Scientist: What surface does this nanobody cover on its target, a DUF6881 domain-containing protein from Undibacterium?

Colleague: A hydrophobic patch formed by strands and a helix, bordered by loops rich in acidic residues. The structures and outcomes are all computed predictions, and no experiment has confirmed them.

Scientist: The target sequence is: MKSKFVDQKLVRNMRYFQVDWLQENDEYPITIFAEIDDEGWEIRKIEVFRDRHKGFAENFEDEGETMLGEKPWPEIEVIVSDDQFKARELSSAEFESEWLKRFENS

The starting nanobody is: QVQLQESGGGLVQAGSSLRLACAATGSGLRRFNFGWYRQAPGKQRGMVAIIKPDGSTDYADSVKGRFTISRDNAKNTVYLQMNSLKPEDTATYYCHAEYVSILRPLGYGNEYWGQGTQVTVSS

Modelled complex:
Amino acid sequence: MKSKFVDQKLVRNMRYFQVDWLQENDEYPITIFAEIDDEGWEIRKIEVFRDRHKGFAENFEDEGETMLGEKPWPEIEVIVSDDQFKARELSSAEFESEWLKRFENS
Amino acid sequence: QVQLQESGGGLVQAGSSLRLACAATGSGLRRFNFGWYRQAPGKQRGMVAIIKPDGSTDYADSVKGRFTISRDNAKNTVYLQMNSLKPEDTATYYCHAEYVSILRPLGYGNEYWGQGTQVTVSS
């Protein structure tokens, strides 16, 4: 028996990115792993710092050092147009692997 | 989700000192750049001083040597010590907070402003 209801609102095209920030300030992250929704909003985020600690967020109400952005991302082409940044798109499996390790110091 | 509240403004004579305070509430405050900006009537808002998470500072040329920005992380409060005040320092002073993120250099970062506190310096 097939359900006569298909909830199309549950089908979302998530995209996943690794962005490396080539800079020297230890108070700023050197890498972000991000889950981005189809409107450009950060859904989950991991920030990796030069001393190998990590911050992460999955809610705007999170109390850690890492915050989700209050604006959607620009197109990835805009981000990488600045040579301080290098980016690659990840599979969902690659992102989930990093997410599972968010409590570990790298 | 950061809120900023300035205090310490007032009317003073030239040559006097004032200390402004900006009380911040919210999450992740240690990651923020904090700054003071000022705006006189009919002028654009301009940077006065910035303090970064690592404690480094930057100042407008017009205030170097007279103003000092500092932060107390235990109280989540940023201060501007203003010495040798001049009539030209008369303005509304605004506290500013900017979240440090990988996208900040592209103008994509969370930022917040206080309501401002008036400083008036009479000759």

Numbering is sequential along each chain, not by an antibody scheme. What does Asn110Asp do in the nanobody's CDR3? The asparagine hydrogen-bonds to the backbone of target Leu68 and Glu70.

Colleague: The mutant outperforms the start in silico and becomes the best design so far. Aspartate keeps the Glu70 bond and meets target Met67, while binder Gly109 bonds to the backbone of target Lys71. An acid is an unlikely fit beside Glu70, so the gain may come from how the loop settles.

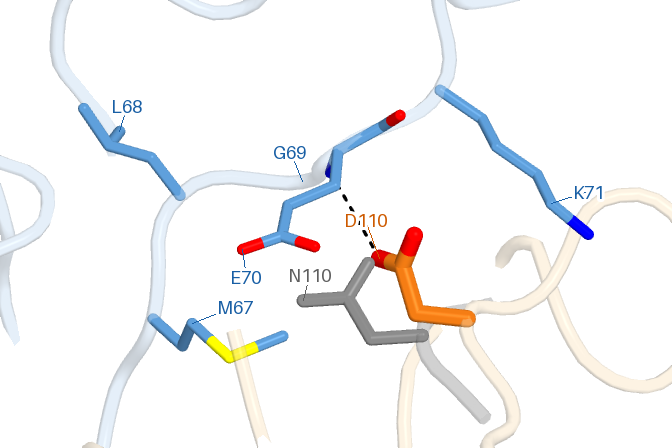
Asn110Asp beside target Met67, Glu70 and Lys71, with the old side chain gray, the new one orange and target residues blue. Each close-up shows one of several predicted models, with close polar atoms joined by dashes; the description keeps to bonds found in a majority of the models.

Scientist: What about Tyr108Phe? That CDR3 tyrosine rests against target Pro74.

Colleague: It underperforms in silico. Phenylalanine keeps Pro74 and also reaches target Val78, so the contacts don't explain the decline.

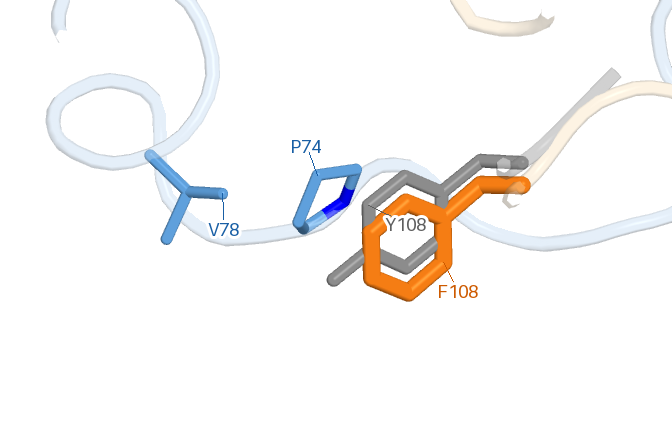
Tyr108Phe with target Pro74 and Val78.

Scientist: In CDR2, Asp54 sits near target Glu27, a like charge. How does Asp54Ser fare?

Colleague: This mutant also underperforms. Serine removes the like charge and hydrogen-bonds to Glu27, yet that appealing chemistry brings no predicted benefit here.

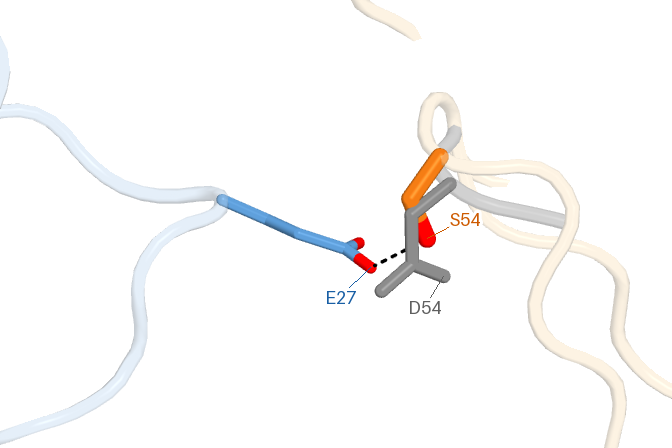
Asp54Ser with target Glu27.

Scientist: And Pro105Gly, where the CDR3 proline lies against target Trp21?

Colleague: It underperforms by a wide margin. Glycine makes no lasting contact, and binder Leu106 loses target Asp82. Proline probably both covers the tryptophan ring and stiffens the loop, and glycine can do neither.

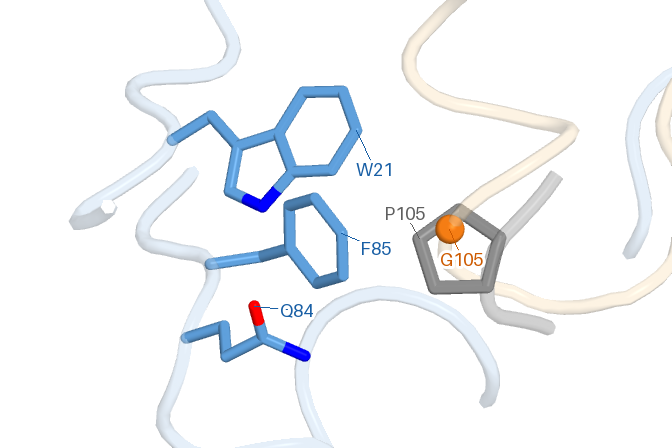
Pro105Gly with target Trp21, Gln84 and Phe85.

Scientist: Consider Leu29Pro/Lys52Tyr/Tyr108Phe. Leu29 in CDR1 has no stable partner, Lys52 in CDR2 grazes target Glu27, and Tyr108 touches target Pro74.

Colleague: In silico, the trio underperforms. The new proline meets target Glu63 and Gly64, Tyr52 lies against Glu27, and Phe108 keeps Pro74. Binder Phe32 and Ile102 lose target Met67 and Trp73, respectively, which may outweigh the gains, though no single mutation can be blamed.

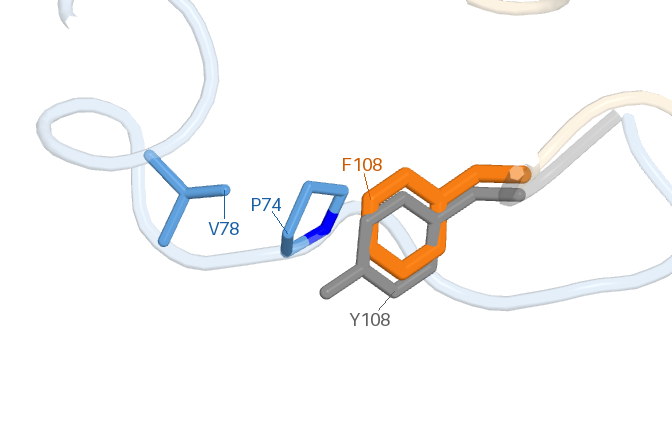
The Tyr108Phe part of this mutant, with target Pro74 and Val78.

Scientist: What of Leu29Pro/Asn33Asp/Arg104Thr? Leu29 is still unpartnered, Asn33 brushes target Glu27 and Tyr28, and Arg104 hydrogen-bonds to that tyrosine.

Colleague: This one outperforms the best design so far, and all three mutations carry forward. Asp33 takes over the bond to Tyr28, Thr104 has no steady partner, and the proline skims target Glu63 through Glu65. Binder Arg30 gains bonds to the backbone of target Phe60, Asp62 and Gly64. CDR1 may be better seated, but the credit belongs to the set.

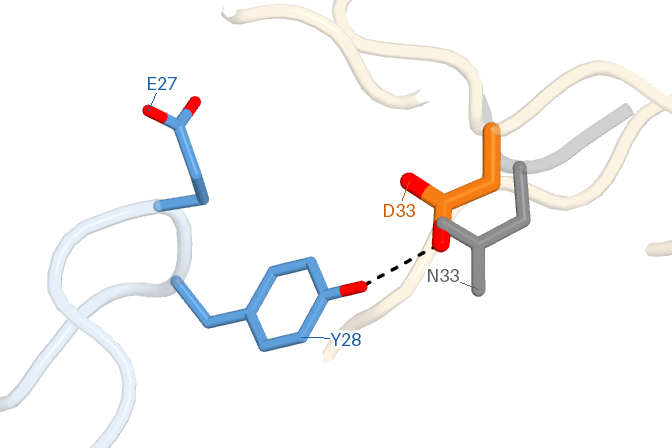
The Asn33Asp part of this mutant, with target Glu27 and Tyr28.

Scientist: Does Tyr112His matter? The tyrosine touches target Met67 and hydrogen-bonds to target Glu70.

Colleague: The prediction is essentially unchanged, so tyrosine stays. Histidine gives up Met67 but keeps the Glu70 bond, suggesting that either polar ring serves.

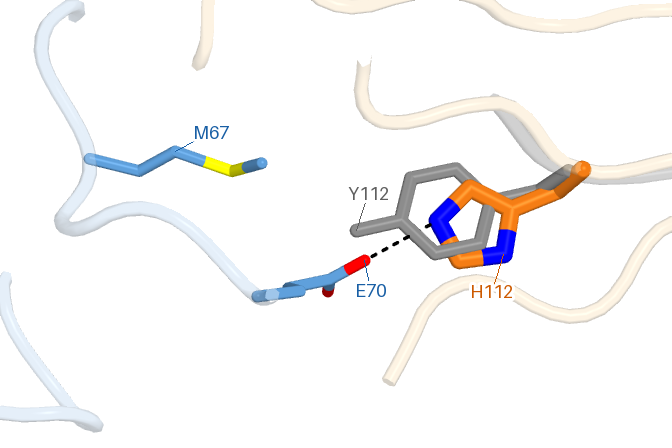
Tyr112His with target Met67 and Glu70.

Scientist: How about Gly28Ser/Lys52Tyr/Tyr108Phe? Gly28 has no regular contact, Lys52 lightly touches target Asn25 and Tyr28, and Tyr108 leans on target Pro74.

Colleague: That combination underperforms in silico. Ser28 just reaches target Gly64, Tyr52 grazes target Tyr28, and Phe108 keeps Pro74. Binder Arg30 loses bonds to the target backbone, hinting that CDR1 shifts.

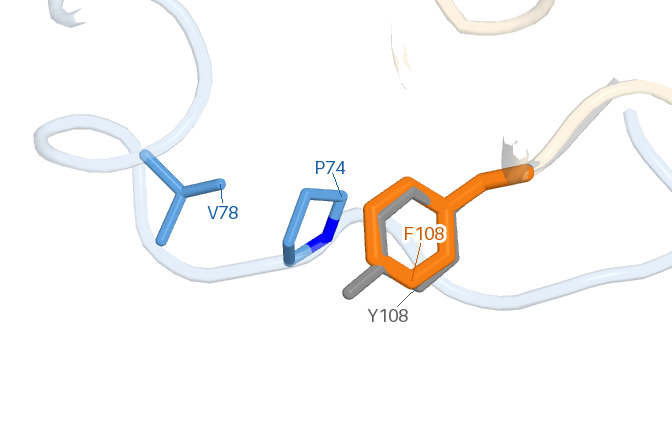
The Tyr108Phe part of this combination, with target Pro74 and Val78.

Scientist: And Tyr108Phe alone on the present design, with the tyrosine still against target Pro74?

Colleague: Here it performs about equally and isn't kept. Either ring covers Pro74. Given the earlier decline, the hydroxyl's value seems to depend on the surrounding sequence.

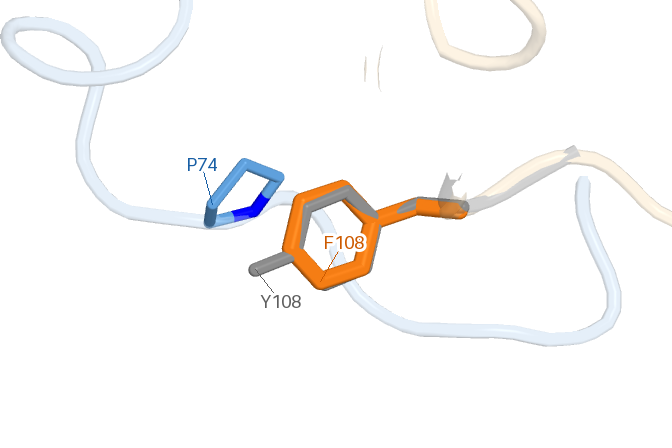
Tyr108Phe with target Pro74.

Scientist: What does Gly28Ser do alone, starting from a glycine with no steady partner?

Colleague: It underperforms. Serine bonds to the backbone of target Gly64 and touches target Glu65, but binder Arg30 loses the same backbone bonds as in the triple mutant. Glycine may permit a CDR1 shape that serine disfavors, which could account for both results.

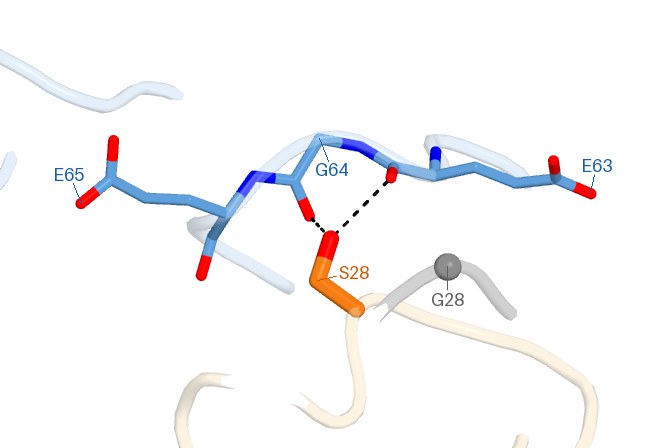
Gly28Ser with target Glu63, Gly64 and Glu65, the old binder overlaid on the new pose.

Scientist: In CDR3, Val100 sits against target Tyr28. What happens with Val100Ala?

Colleague: In silico, alanine underperforms valine. It still touches Tyr28, but binder Arg30 and Arg31 lose bonds to the target backbone. Valine's branched side chain probably fills the space better and helps hold the pose.

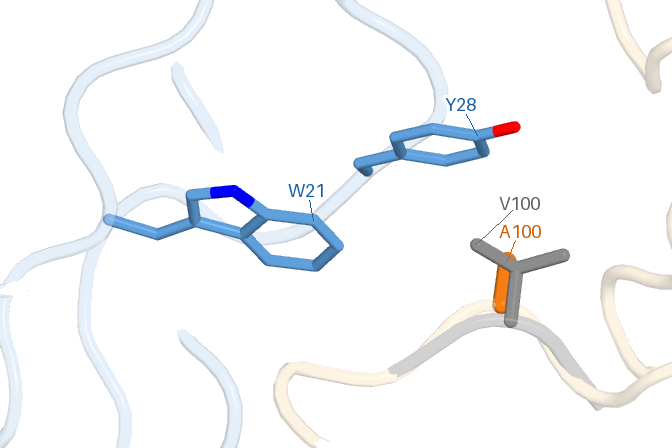
Val100Ala with target Trp21 and Tyr28.

Scientist: Take Lys52Tyr/Asp54Ser/Tyr108Phe. Lys52 skims target Asn25 and Tyr28, Asp54 is near the like charge of target Glu27, and Tyr108 contacts target Pro74.

Colleague: Together they outperform the best design so far and replace it. Tyr52 lies against Glu27, Ser54 bonds to it through both side chain and backbone, and Phe108 keeps Pro74. Neither Asp54Ser nor Tyr108Phe helps when tested alone, so Tyr52 and Ser54 may cooperate around the glutamate, though Tyr52 isn't tested by itself.

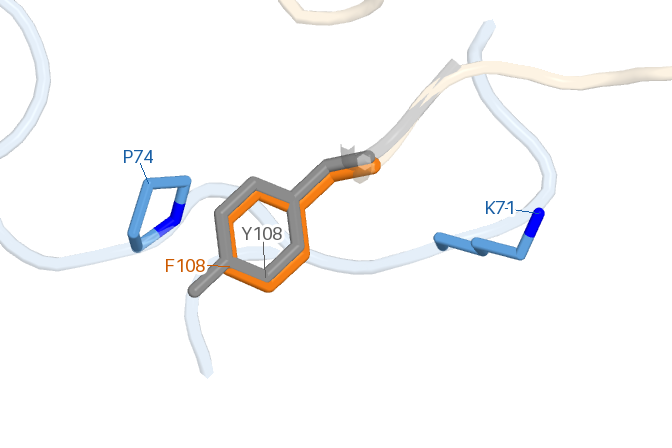
The Tyr108Phe part of this mutant, with target Lys71 and Pro74.

Scientist: Binder Arg30 forms a salt bridge with target Asp62 and touches target Glu65 and Met67. What about Arg30Ser?

Colleague: It comes out roughly level, and arginine stays. Serine retains only Met67, so the salt bridge appears dispensable, perhaps because water competes for it.

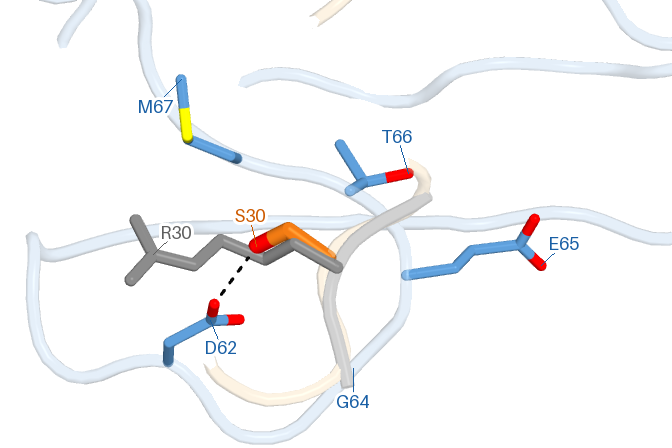
Arg30Ser with target Asp62, Glu65 and Met67.

Scientist: How does Ser27Asn/Asp33Glu/Ser56Thr do? Ser27 has no firm contact, Asp33 bonds to and rests against target Tyr28, and Ser56 brushes target Glu27.

Colleague: The set underperforms in silico. Asn27 and Thr56 add no contacts, while Glu33 keeps the hydrogen bond but loses the close fit against Tyr28. The longer acid may suit the site less, though it isn't isolated.

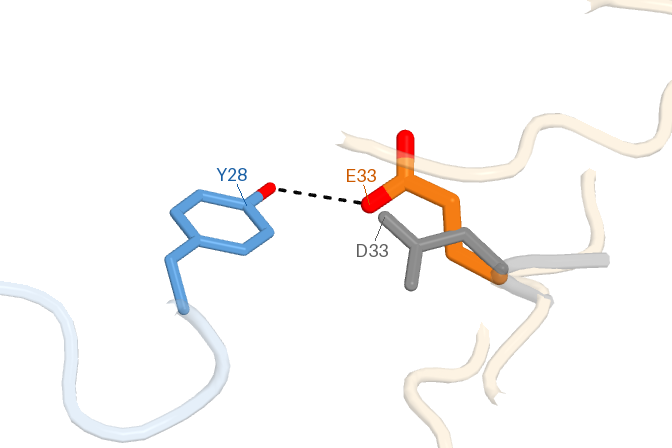
The Asp33Glu part of this mutant, with target Tyr28.

Scientist: And Arg30Gln/Ser54Ala/Ser101Asn? Arg30 pairs with target Asp62, Ser54 bonds to target Glu27, and Ser101 grazes target Trp21.

Colleague: It underperforms too. Gln30 trades the salt bridge for bonds to the target backbone, Ala54 keeps only its backbone bond to Glu27, and Asn101 brushes target Trp21, Lys45 and Glu47. Since position 30 tolerates serine, the lost hydroxyl at 54 or the extra bulk at 101 is a likelier cause.

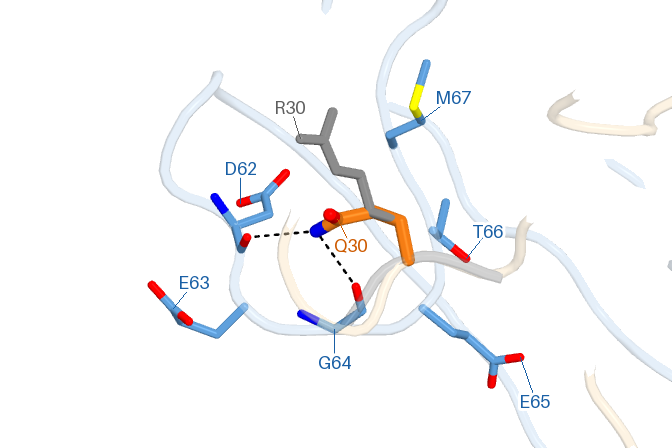
The Arg30Gln part of this mutant, with target Asp62, Gly64, Glu65 and Met67.

Scientist: What about Tyr52Lys/Tyr99Ile/Ser101Ile? Tyr52 lies against target Glu27, and Ser101 skims target Trp21. Tyr99 touches target Thr66 and Met67, bonding to target Glu47 and the Met67 backbone.

Colleague: This mutant underperforms severely in silico. The complex cannot be placed reliably, so its contacts are unknown. Earlier designs accommodate Lys52, which points toward CDR3: Ile99 lacks tyrosine's ring and hydroxyl, and Ile101 may crowd the interface.

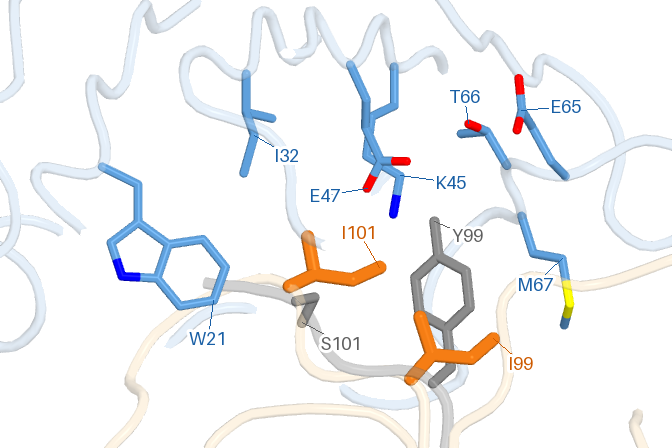
Tyr99Ile and Ser101Ile with target Trp21, Glu47, Thr66 and Met67.

Scientist: Which design is best overall?

Colleague: The one carrying Leu29Pro/Asn33Asp/Lys52Tyr/Asp54Ser/Arg104Thr/Tyr108Phe/Asn110Asp. It far outperforms the start in silico, with a confidently predicted interface.

Its sequence is: QVQLQESGGGLVQAGSSLRLACAATGSGPRRFDFGWYRQAPGKQRGMVAIIYPSGSTDYADSVKGRFTISRDNAKNTVYLQMNSLKPEDTATYYCHAEYVSILTPLGFGDEYWGQGTQVTVSS

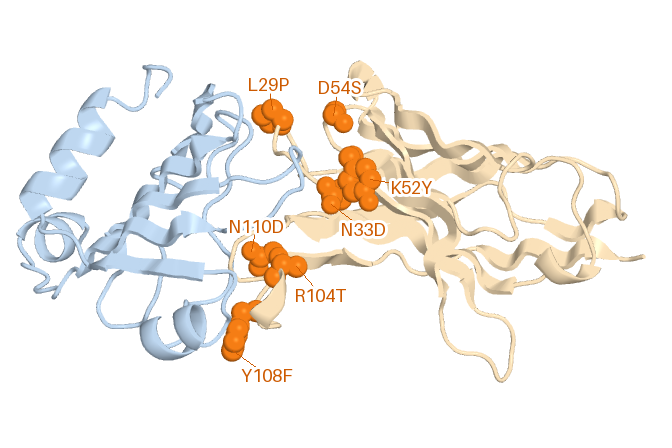
The final complex, with the target pale blue, the binder pale orange and side chains that differ from the start as orange spheres.

Scientist: So what does this target want from a binder?

Colleague: The predictions favor a hydrophobic CDR3, with binder Ile102, Leu103, Pro105 and Leu106 covering the patch around target Trp21, Trp73, Ile79 and Phe85. Of those, only the proline is tested. They also favor Val100 and Asp33 against target Tyr28, an aromatic ring at 108 over target Pro74, and Asp110 beside target Gly69.

Along the acidic border, binder Tyr99 and Arg31 engage target Glu47, Tyr52 and Ser54 together meet target Glu27, and tyrosine or histidine at 112 bonds to target Glu70. Position 30 can do without its charge.

The predictions argue against glycine at 105, alanine at 100, serine at 28, and isoleucines at 99 and 101 combined with Lys52. They also favor judging mutations in context, since an added hydrogen bond alone can accompany a weaker predicted interface.